# Design review: a nanobody against an Aeromonas glutathione binding-like protein

The target was a glutathione binding-like protein from Aeromonas, possibly a single domain of it, and the binder was a 115-residue nanobody. All structures and binding outcomes described here came from computation, not measurement.

Target sequence: MITRSVHKQQAQIWFDKLDARLAEVPYIAGERFTIADILALCTIDFGKVVGLRITPEQPHLQDWHDRVSARSSAQA

Starting nanobody: QVQLQESGGGLVQAGGSLRLSCAASGSTIDNQLMTWYRQAPGKQREWVATMYRDGKLRYASSVEGRFTLSRDNAKNTVYLQMNSLKPEDTAVYYCNLLAGGRPYWGQGTQVTVSS

The predicted pose of the binder on its target:
Amino acid sequence: MITRSVHKQQAQIWFDKLDARLAEVPYIAGERFTIADILALCTIDFGKVVGLRITPEQPHLQDWHDRVSARSSAQA
Amino acid sequence: QVQLQESGGGLVQAGGSLRLSCAASGSTIDNQLMTWYRQAPGKQREWVATMYRDGKLRYASSVEGRFTLSRDNAKNTVYLQMNSLKPEDTAVYYCNLLAGGRPYWGQGTQVTVSS
């Protein structure tokens, strides 16, 4: 209840930090796609179950999510 | 190599207007994510506005209704029209291009709004 609201707020802070990172590098760990991107993608997509969404103030995170999601579907 | 050059900054009185340009070379701006950021001394970089790959435009709430994005594909340039400028808009403005998912930054252009 109160803990869930705090976790959503902390998750949005993490999204903001990822967005700022992705304004500097193409992937979470830097220049290359790595397991870090897979883990972040899974975490973000799981967040959708609890109504956590990438926001319009996070354009680099949204673009990264689009790119990484397309890559994962090609591997499936 | 992809390069971005901002221009159009300067000193203007409150209520005035400026148009910033971000000219790209080495990559087309068409179908790419283009973002304006700004940074005032001692503050964190602030998102201002984004032109998405599909052409959708989004603005920070602090500038919506006053700032307008546009582009000229023939000049490979994105513009930020800034109207009704306020002293709090004073910052170095940077453009950012995602070309193939890789981010590129310009050098920045100073905007100073005096009261």
């Amino acid at each position: 209840m109160i803990t869930r609201s705090v976790h959503k707020q902390q998750a949005q802070i993490w999204f903001d930090k990822l967005d700022a990172r992705l304004a500097e590098v193409p992937y979470i760990a830097g220049e290359r796609f790595t397991i870090a991107d897979i883990l972040a993608l899974c975490t973000i997509d799981f967040g959708k179950v609890v109504g956590l969404r990438i926001t319009p103030e996070q354009p680099h995170l949204q673009d990264w999510h689009d790119r990484v999601s397309a890559r994962s579907s090609a591997q499936a | 190599q992809v390069q971005l050059q901002e221009s159009g900054g300067g000193l203007v009185q409150a209520g005035g207007s400026l148009r910033l340009s971000c000219a790209a070379s080495g990559s087309t701006i068409d179908n790419q994510l283009m973002t304006w950021y700004r940074q005032a001394p001692g503050k964190q970089r602030e998102w201002v506005a984004t032109m998405y790959r599909d052409g959708k435009l989004r603005y920070a709430s602090s500038v919506e209704g006053r700032f307008t994005l546009s582009r000229d594909n023939a000049k490979n340039t994105v513009y930020l029209q800034m109207n009704s400028l306020k002293p709090e808009d004073t910052a170095v403005y940077y453009c950012n291009l995602l070309a193939g998912g890789r981010p590129y930054w310009g050098q920045g252009t100073q905007v100073t709004v005096s009261s």

The site joined two stretches of the target. One included helical A23 and E24, followed by loop residues V25, P26, Y27 and E31. The other ran from loop residues P56 and E57 into a helix bearing P59, H60, Q62, D63 and R67.

Numbering is sequential along each chain, with no antibody scheme applied. Substitutions were always in the binder, and each variant was compared with its parent, the best design up to that point.

## The face over P59, H60 and D63

The first variant changed L to F at position 33 in CDR1, where leucine lay against target P59 and D63. It was dropped, being predicted to bind worse. No reliable pose emerged, so its contacts were uncertain, but a rigid aromatic ring may have fitted against the helix less well than leucine.

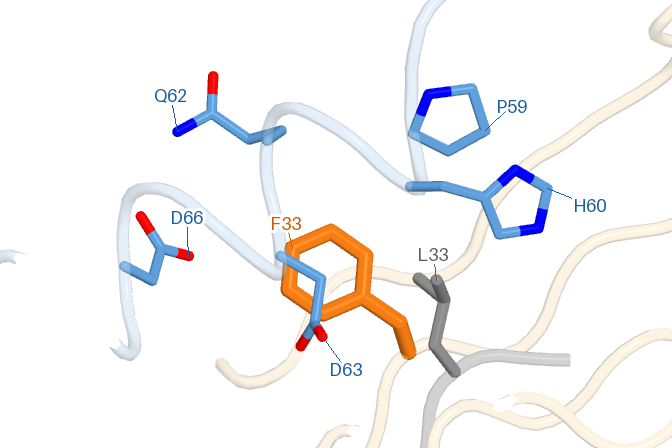
L to F at position 33 near target P59, H60 and D63, with the old side chain gray, the new one orange and target residues blue. Dashes in these pictures mark polar contacts in a single prediction; the description keeps to bonds found in a majority of the models.

The next variant combined R to L at position 53 in CDR2 with G to P at position 101 in CDR3. R53 had formed a salt bridge with target D63, close to the like charge of target R67, while G101 only grazed P26 and R67. The predicted grip loosened sharply, and the binder could not be placed with confidence. Leucine cannot form a salt bridge and proline restricts a loop's backbone, so either could have contributed.

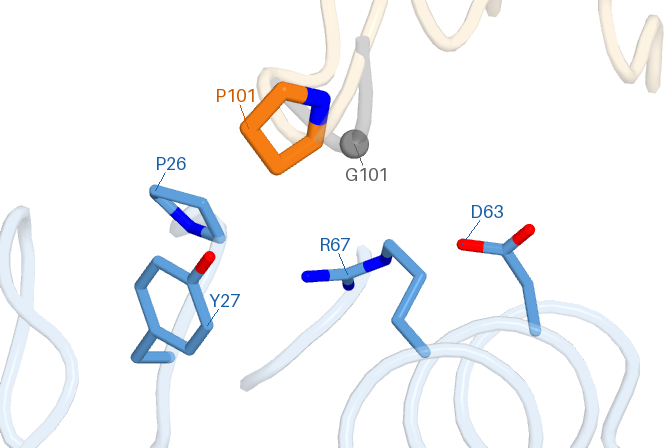
G to P at position 101, with target P26, Y27, D63 and R67.

T to W at position 50 in CDR2 replaced a small residue resting on target P59. This binder was predicted to underperform the parent. W50 packed against P56 and P59 and hydrogen-bonded to the P56 backbone, while binder Y52 gained contacts with target Q62, D63 and D66. However, binder W47 and Y52 both left P59, and binder N96 lost its hydrogen bond to the target's A23 backbone. The large ring apparently made its contacts at the expense of the existing fit.

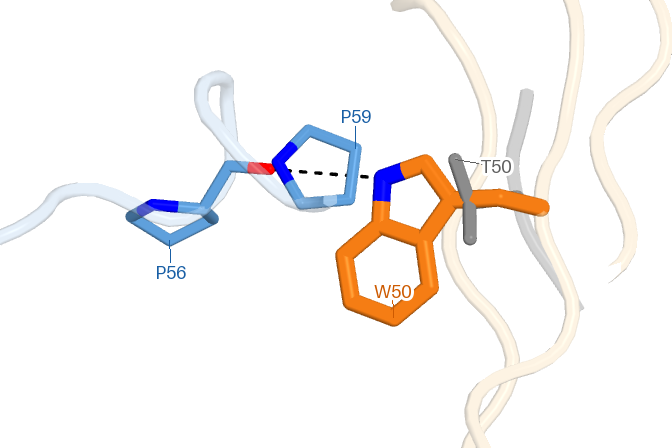
T to W at position 50, with target P56 and P59.

Q to R at position 32 altered a CDR1 residue with no lasting contact with the target. The computed outcome was a decline in binding. Arginine found no steady partner either, so the contacts did not explain the result.

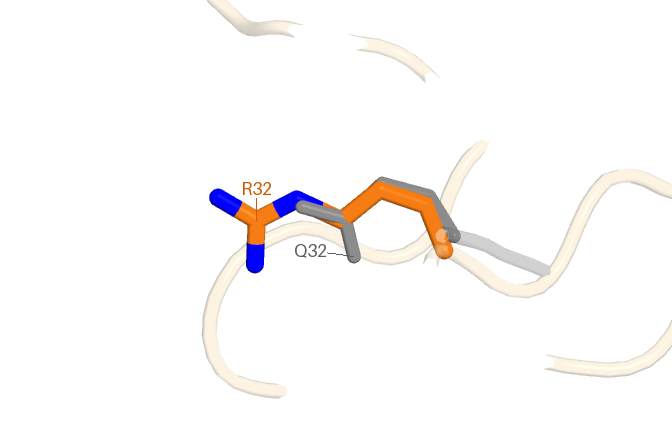
Q to R at position 32, with no target residue close enough to be drawn.

L to F at position 33 was then paired with L to P at position 98 in CDR3. L33 had touched target P59 and D63, and L98 had touched H60 and D63. Predicted to bind far worse, the variant was dropped, and it gave no dependable pose. The loss exceeded that from F33 alone, suggesting that proline added harm by removing leucine's packing or distorting CDR3.

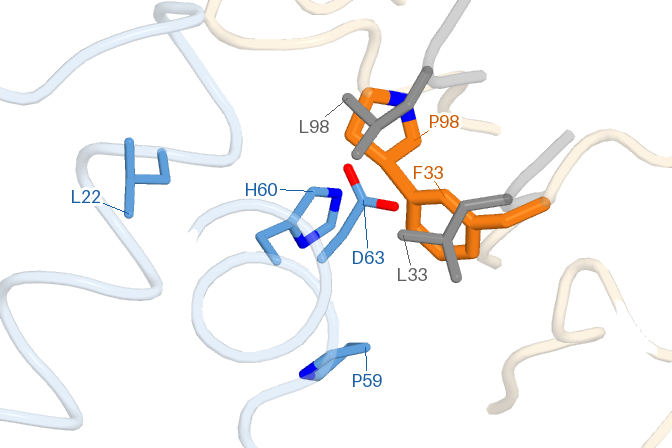
L to F at position 33 and L to P at position 98, laid onto the parent's pose, with target L22, P59, H60 and D63.

## The D63 flank and the A23 to P26 stretch

R to Y at position 53 came together with P to H at position 103 in CDR3. R53 had paired with target D63, and P103 had lain along A23, E24, V25 and P26. The modelled grip loosened greatly, and the binder's placement was uncertain. The variant gave up both a positive charge and a compact, rigid ring, and this comparison could not apportion the loss.

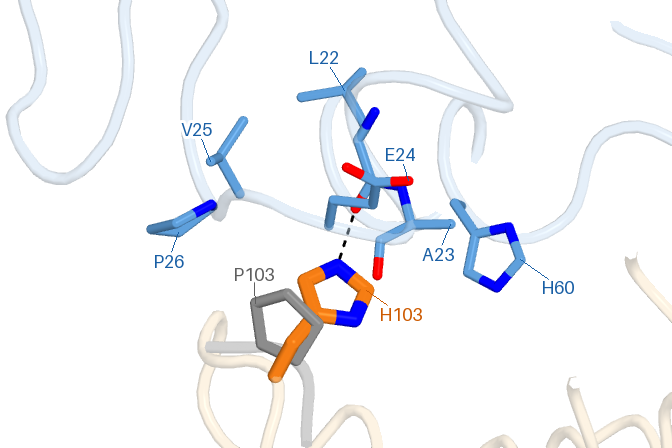
P to H at position 103, with target A23, E24, V25, P26 and H60.

L to R at position 33 put a positive charge where leucine had touched target P59 and D63. The binder was predicted to fall far short of the parent, and no trustworthy pose was found. Despite the nearby acid, a long, charged side chain seemed a poor replacement for compact nonpolar packing.

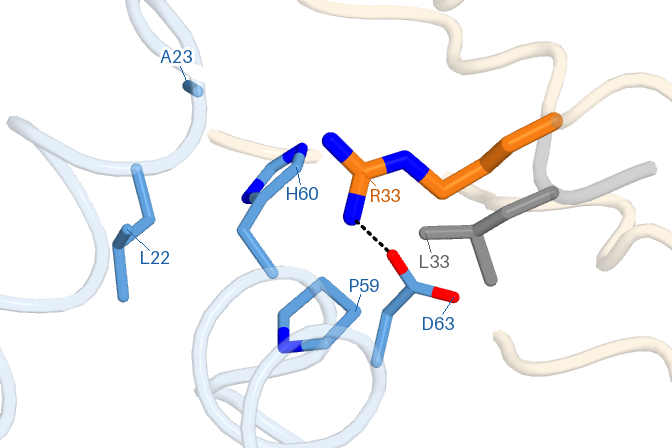
L to R at position 33, with target P59, H60 and D63.

R to Y at position 53 was next made alone, replacing the salt-bridge partner of target D63. The result was a steep decline in predicted binding, with no well-defined pose. This substitution was therefore enough to cause a large loss without H103. The attraction to D63 probably outweighed any repulsion from target R67, and neutral tyrosine could not replace it.

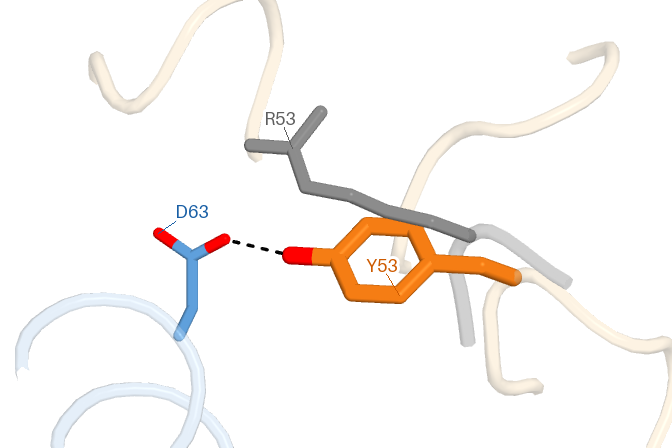
R to Y at position 53, with target D63.

N to D at position 96 changed a CDR3 residue that linked the two stretches of the site, hydrogen-bonding to target H60 and the A23 backbone. This variant was dropped for much weaker predicted binding and had no convincing pose. Aspartate has nearly the shape of asparagine, but its side chain cannot donate a hydrogen bond to a backbone carbonyl. It may also have placed an unsatisfied negative charge within the interface.

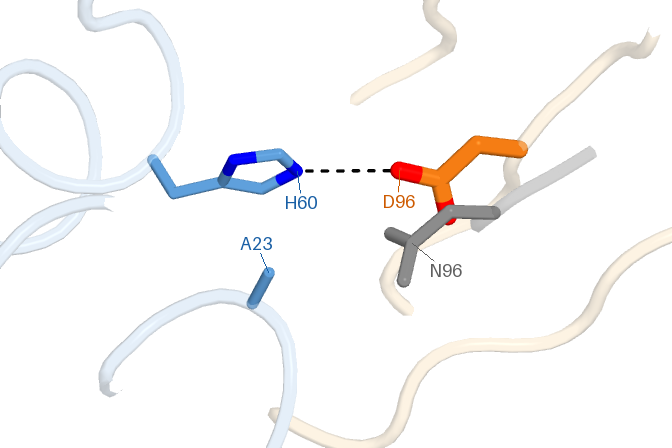
N to D at position 96, with target A23 and H60.

P to W at position 103 replaced the proline lying along target A23 through P26. The predicted grip slackened considerably, and the pose was unresolved. As with histidine earlier, an aromatic ring may have been too bulky here, or CDR3 may have needed proline's constraint on its backbone.

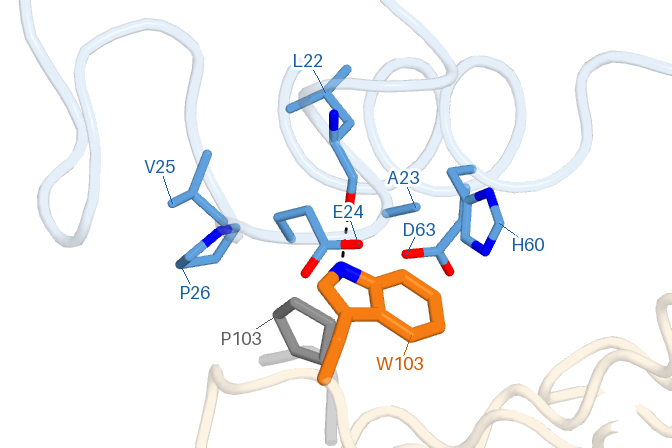
P to W at position 103, with target A23, E24, V25 and P26.

## The P56 edge and the H60 center

L to V at position 33 shortened the side chain that touched target P59 and D63. The binder was predicted to underperform the parent. V33 still met D63 but no longer reached P59. Together with the phenylalanine and arginine results, this suggested that the position favored leucine's particular length and shape.

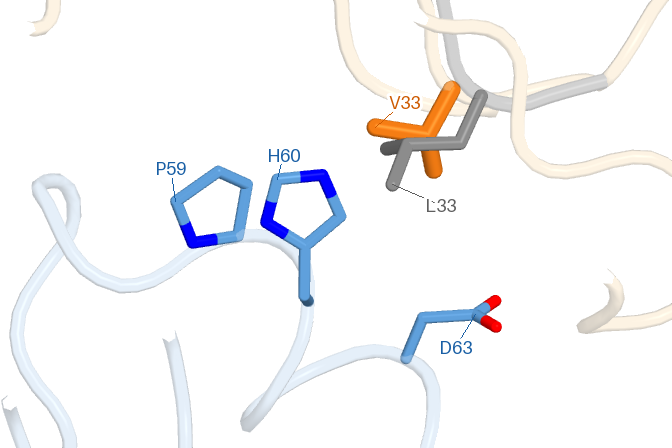
L to V at position 33, with target P59, H60 and D63.

Y to R at position 52 in CDR2 replaced a tyrosine that rested on target P59 and hydrogen-bonded to the P56 backbone. The computed outcome was an improvement in binding, and this variant became the parent. R52 made no steady target contact, and binder R58 lost its packing on P56, so the contacts did not account for the gain. Longer-range attraction to the site's acidic residues was one possibility, although an added arginine at position 32 had not helped.

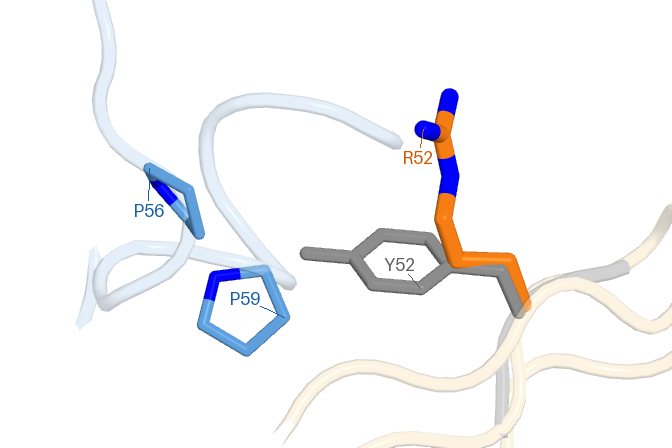
Y to R at position 52, with target P56 and P59.

On the R52 parent, R to H at position 53 was combined with N to L at position 96. R53 had bridged to target D63, and N96 had hydrogen-bonded to H60 and the A23 backbone. The variant was predicted to bind much worse and was dropped, with no reliable pose. Histidine is shorter than arginine and usually neutral, and leucine's side chain cannot hydrogen-bond, so both polar anchors were probably compromised.

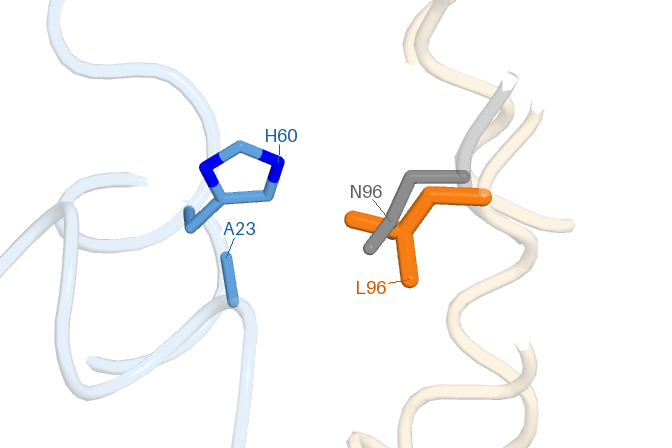
N to L at position 96, with target A23 and H60.

L to F at position 33 was tried on this parent, in which leucine touched target H60 and D63. The modelled grip loosened markedly, and the binder could not be confidently positioned. Arginine at position 52 had evidently made the ring no easier to accommodate.

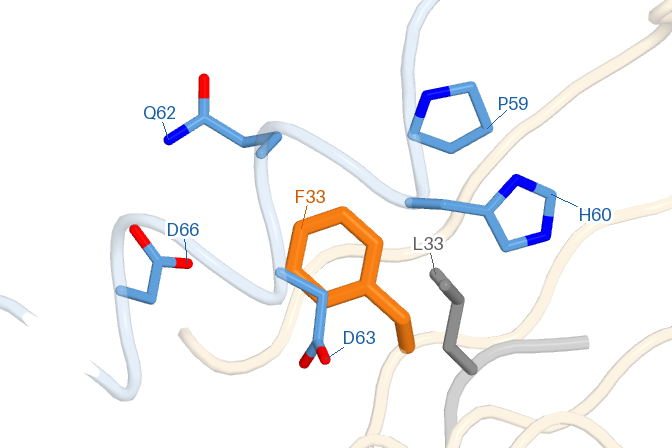
L to F at position 33, with target P59, H60, Q62 and D63.

## Around H60 and the P26, Y27 and R67 rim

T to Q at position 35 in CDR1 was paired with G to D at position 101. T35 had packed against target H60, while G101 only brushed P26 and R67. This binder was predicted to trail the parent by a wide margin, and its pose was uncertain. Glutamine might have crowded H60, or aspartate might have disturbed CDR3 beside a largely acidic site, but neither was tested alone.

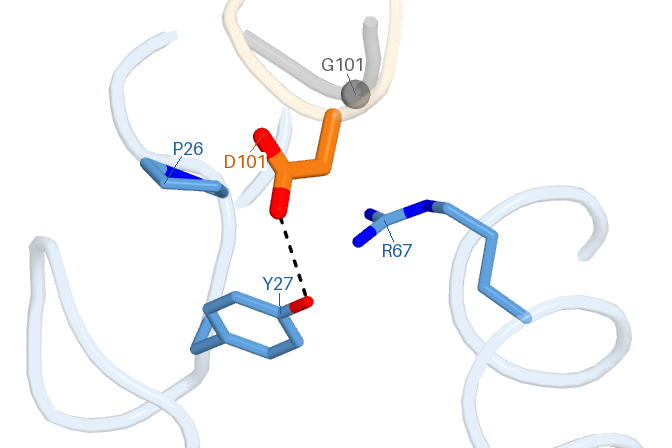
G to D at position 101, with target P26, Y27 and R67.

R to Y at position 52 was combined with G to R at position 101. R52 had lacked a steady partner, and G101 had scarcely touched target P26 and R67. Predicted binding improved, and the variant became the parent. R101 packed against P26, Y27 and R67. Y52 returned to target P59 and binder R58 to P56, while binder T35 lost its packing on H60.

Restoring Y52 left R101 as the only difference from the starting design. Since this variant beat a parent that had itself beaten the start, R101 was a predicted gain over glycine in the original background. Its side chain probably covered rim surface that glycine had left open.

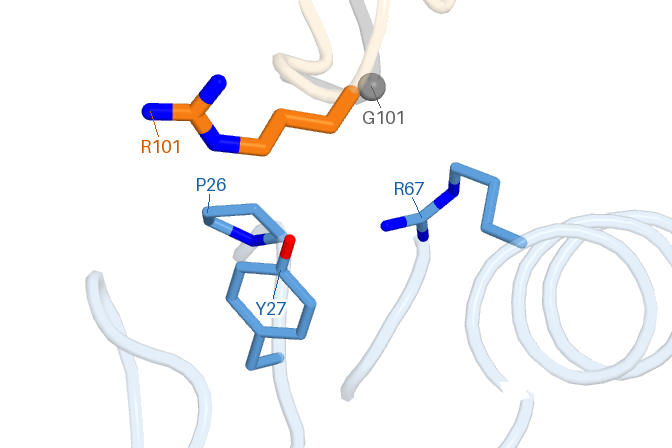
G to R at position 101, with target P26, Y27 and R67.

L to F at position 33 was made on the R101 parent, where leucine touched target P59, H60 and D63. The variant was dropped, with far weaker predicted binding. F33 kept those same partners and binder L98 gained packing on H60, but binder Y52 lost P59. The ring may have displaced its neighbor, although these modest changes did not fully explain so large a loss.

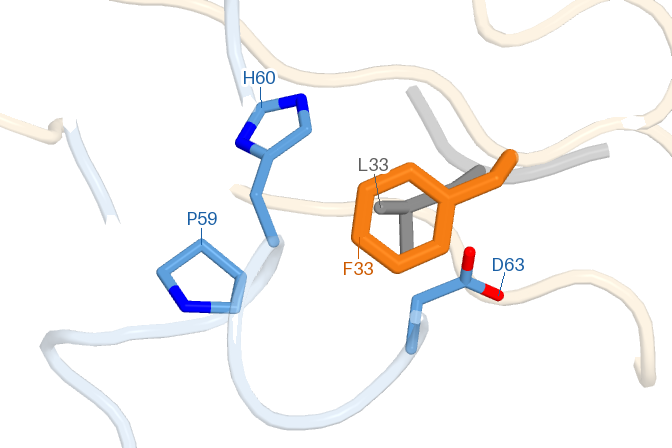
L to F at position 33, with target P59, H60 and D63.

L to Y at position 33 came with L to M at position 98. L33 had lain against target P59, H60 and D63, and L98 against D63. The predicted grip loosened severely, leaving no credible pose. Tyrosine plausibly shared phenylalanine's poor fit, while methionine's own effect remained unknown.

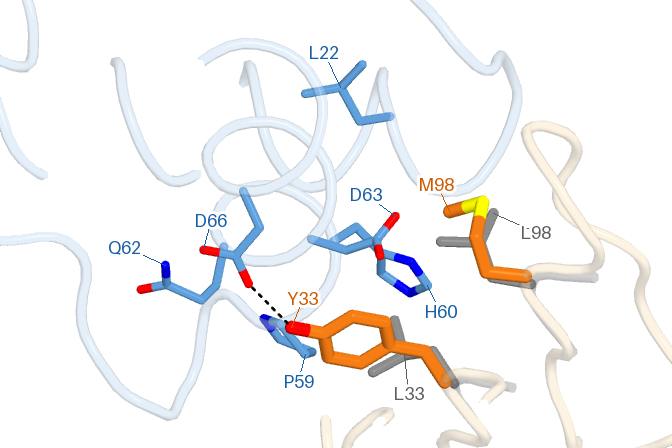
L to Y at position 33 and L to M at position 98, with target P59, H60, Q62 and D63.

T to V at position 35 was combined with R to N at position 101. In this parent T35 only grazed target P59 and H60, and R101 lay against P26, Y27 and R67. The binder was predicted to outbind the parent, and both substitutions were kept. V35 packed against P59 and H60, and binder N96 gained packing on H60. N101 retained P26 and R67 and hydrogen-bonded to Y27.

Valine swaps threonine's hydroxyl for a methyl, which probably suited the neighboring rings. Asparagine may have helped by covering the rim without placing a positive charge beside target R67. The gain could not be assigned to either alone.

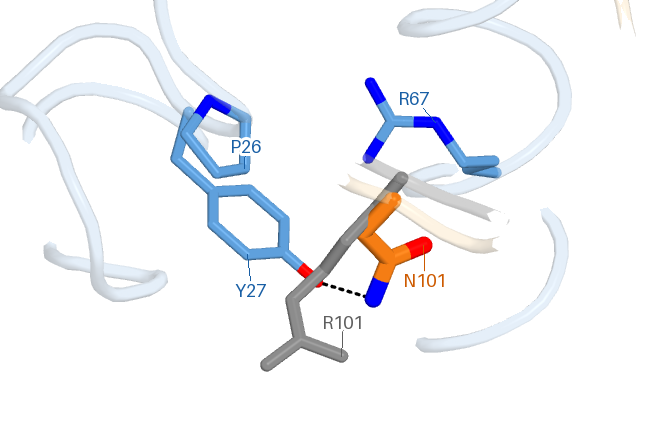
R to N at position 101, with target P26, Y27 and R67.

## What the target favored

The best design differed from the start by T to V at position 35 and G to N at position 101. It was predicted to bind far better than the start, with a confidently modelled interface.

Final nanobody: QVQLQESGGGLVQAGGSLRLSCAASGSTIDNQLMVWYRQAPGKQREWVATMYRDGKLRYASSVEGRFTLSRDNAKNTVYLQMNSLKPEDTAVYYCNLLAGNRPYWGQGTQVTVSS

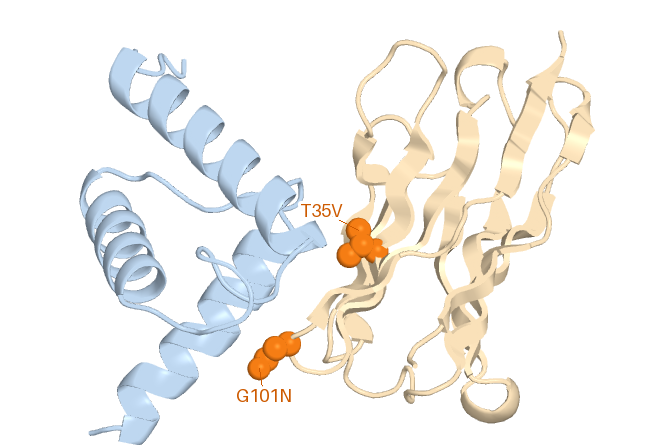
The final complex, with the target pale blue, the binder pale orange and the side chains that differ from the start as orange spheres.

Around target P59, H60 and D63, the predictions favored modest side chains that fitted closely: leucine at binder positions 33 and 98, valine at 35 and threonine at 50. They also favored a positive R53 facing D63, a neutral N96 amide linking H60 to the A23 backbone, and a compact P103 along A23 through P26.

At the P26, Y27 and R67 rim, arginine at binder position 101 was favored over glycine, and asparagine appeared in the best design alongside V35. Position 52 accepted either tyrosine or arginine.

Several binder contacts were never tested by substitution but persisted in the final model. Y37 hydrogen-bonded to target H60, W47 covered P56, E57 and P59, and W105 hydrogen-bonded to E24 and the A23 backbone. R45 and R102 formed salt bridges with E24 and E31, respectively.

The predictions argued against aromatic bulk at positions 33, 50 and 103, arginine at 32 or 33, valine at 33, proline at 98, an acid at 96 and loss of the charge at 53. Overall, they favored preserving the polar anchors, refining the central packing without enlarging it, and adding contact at the rim.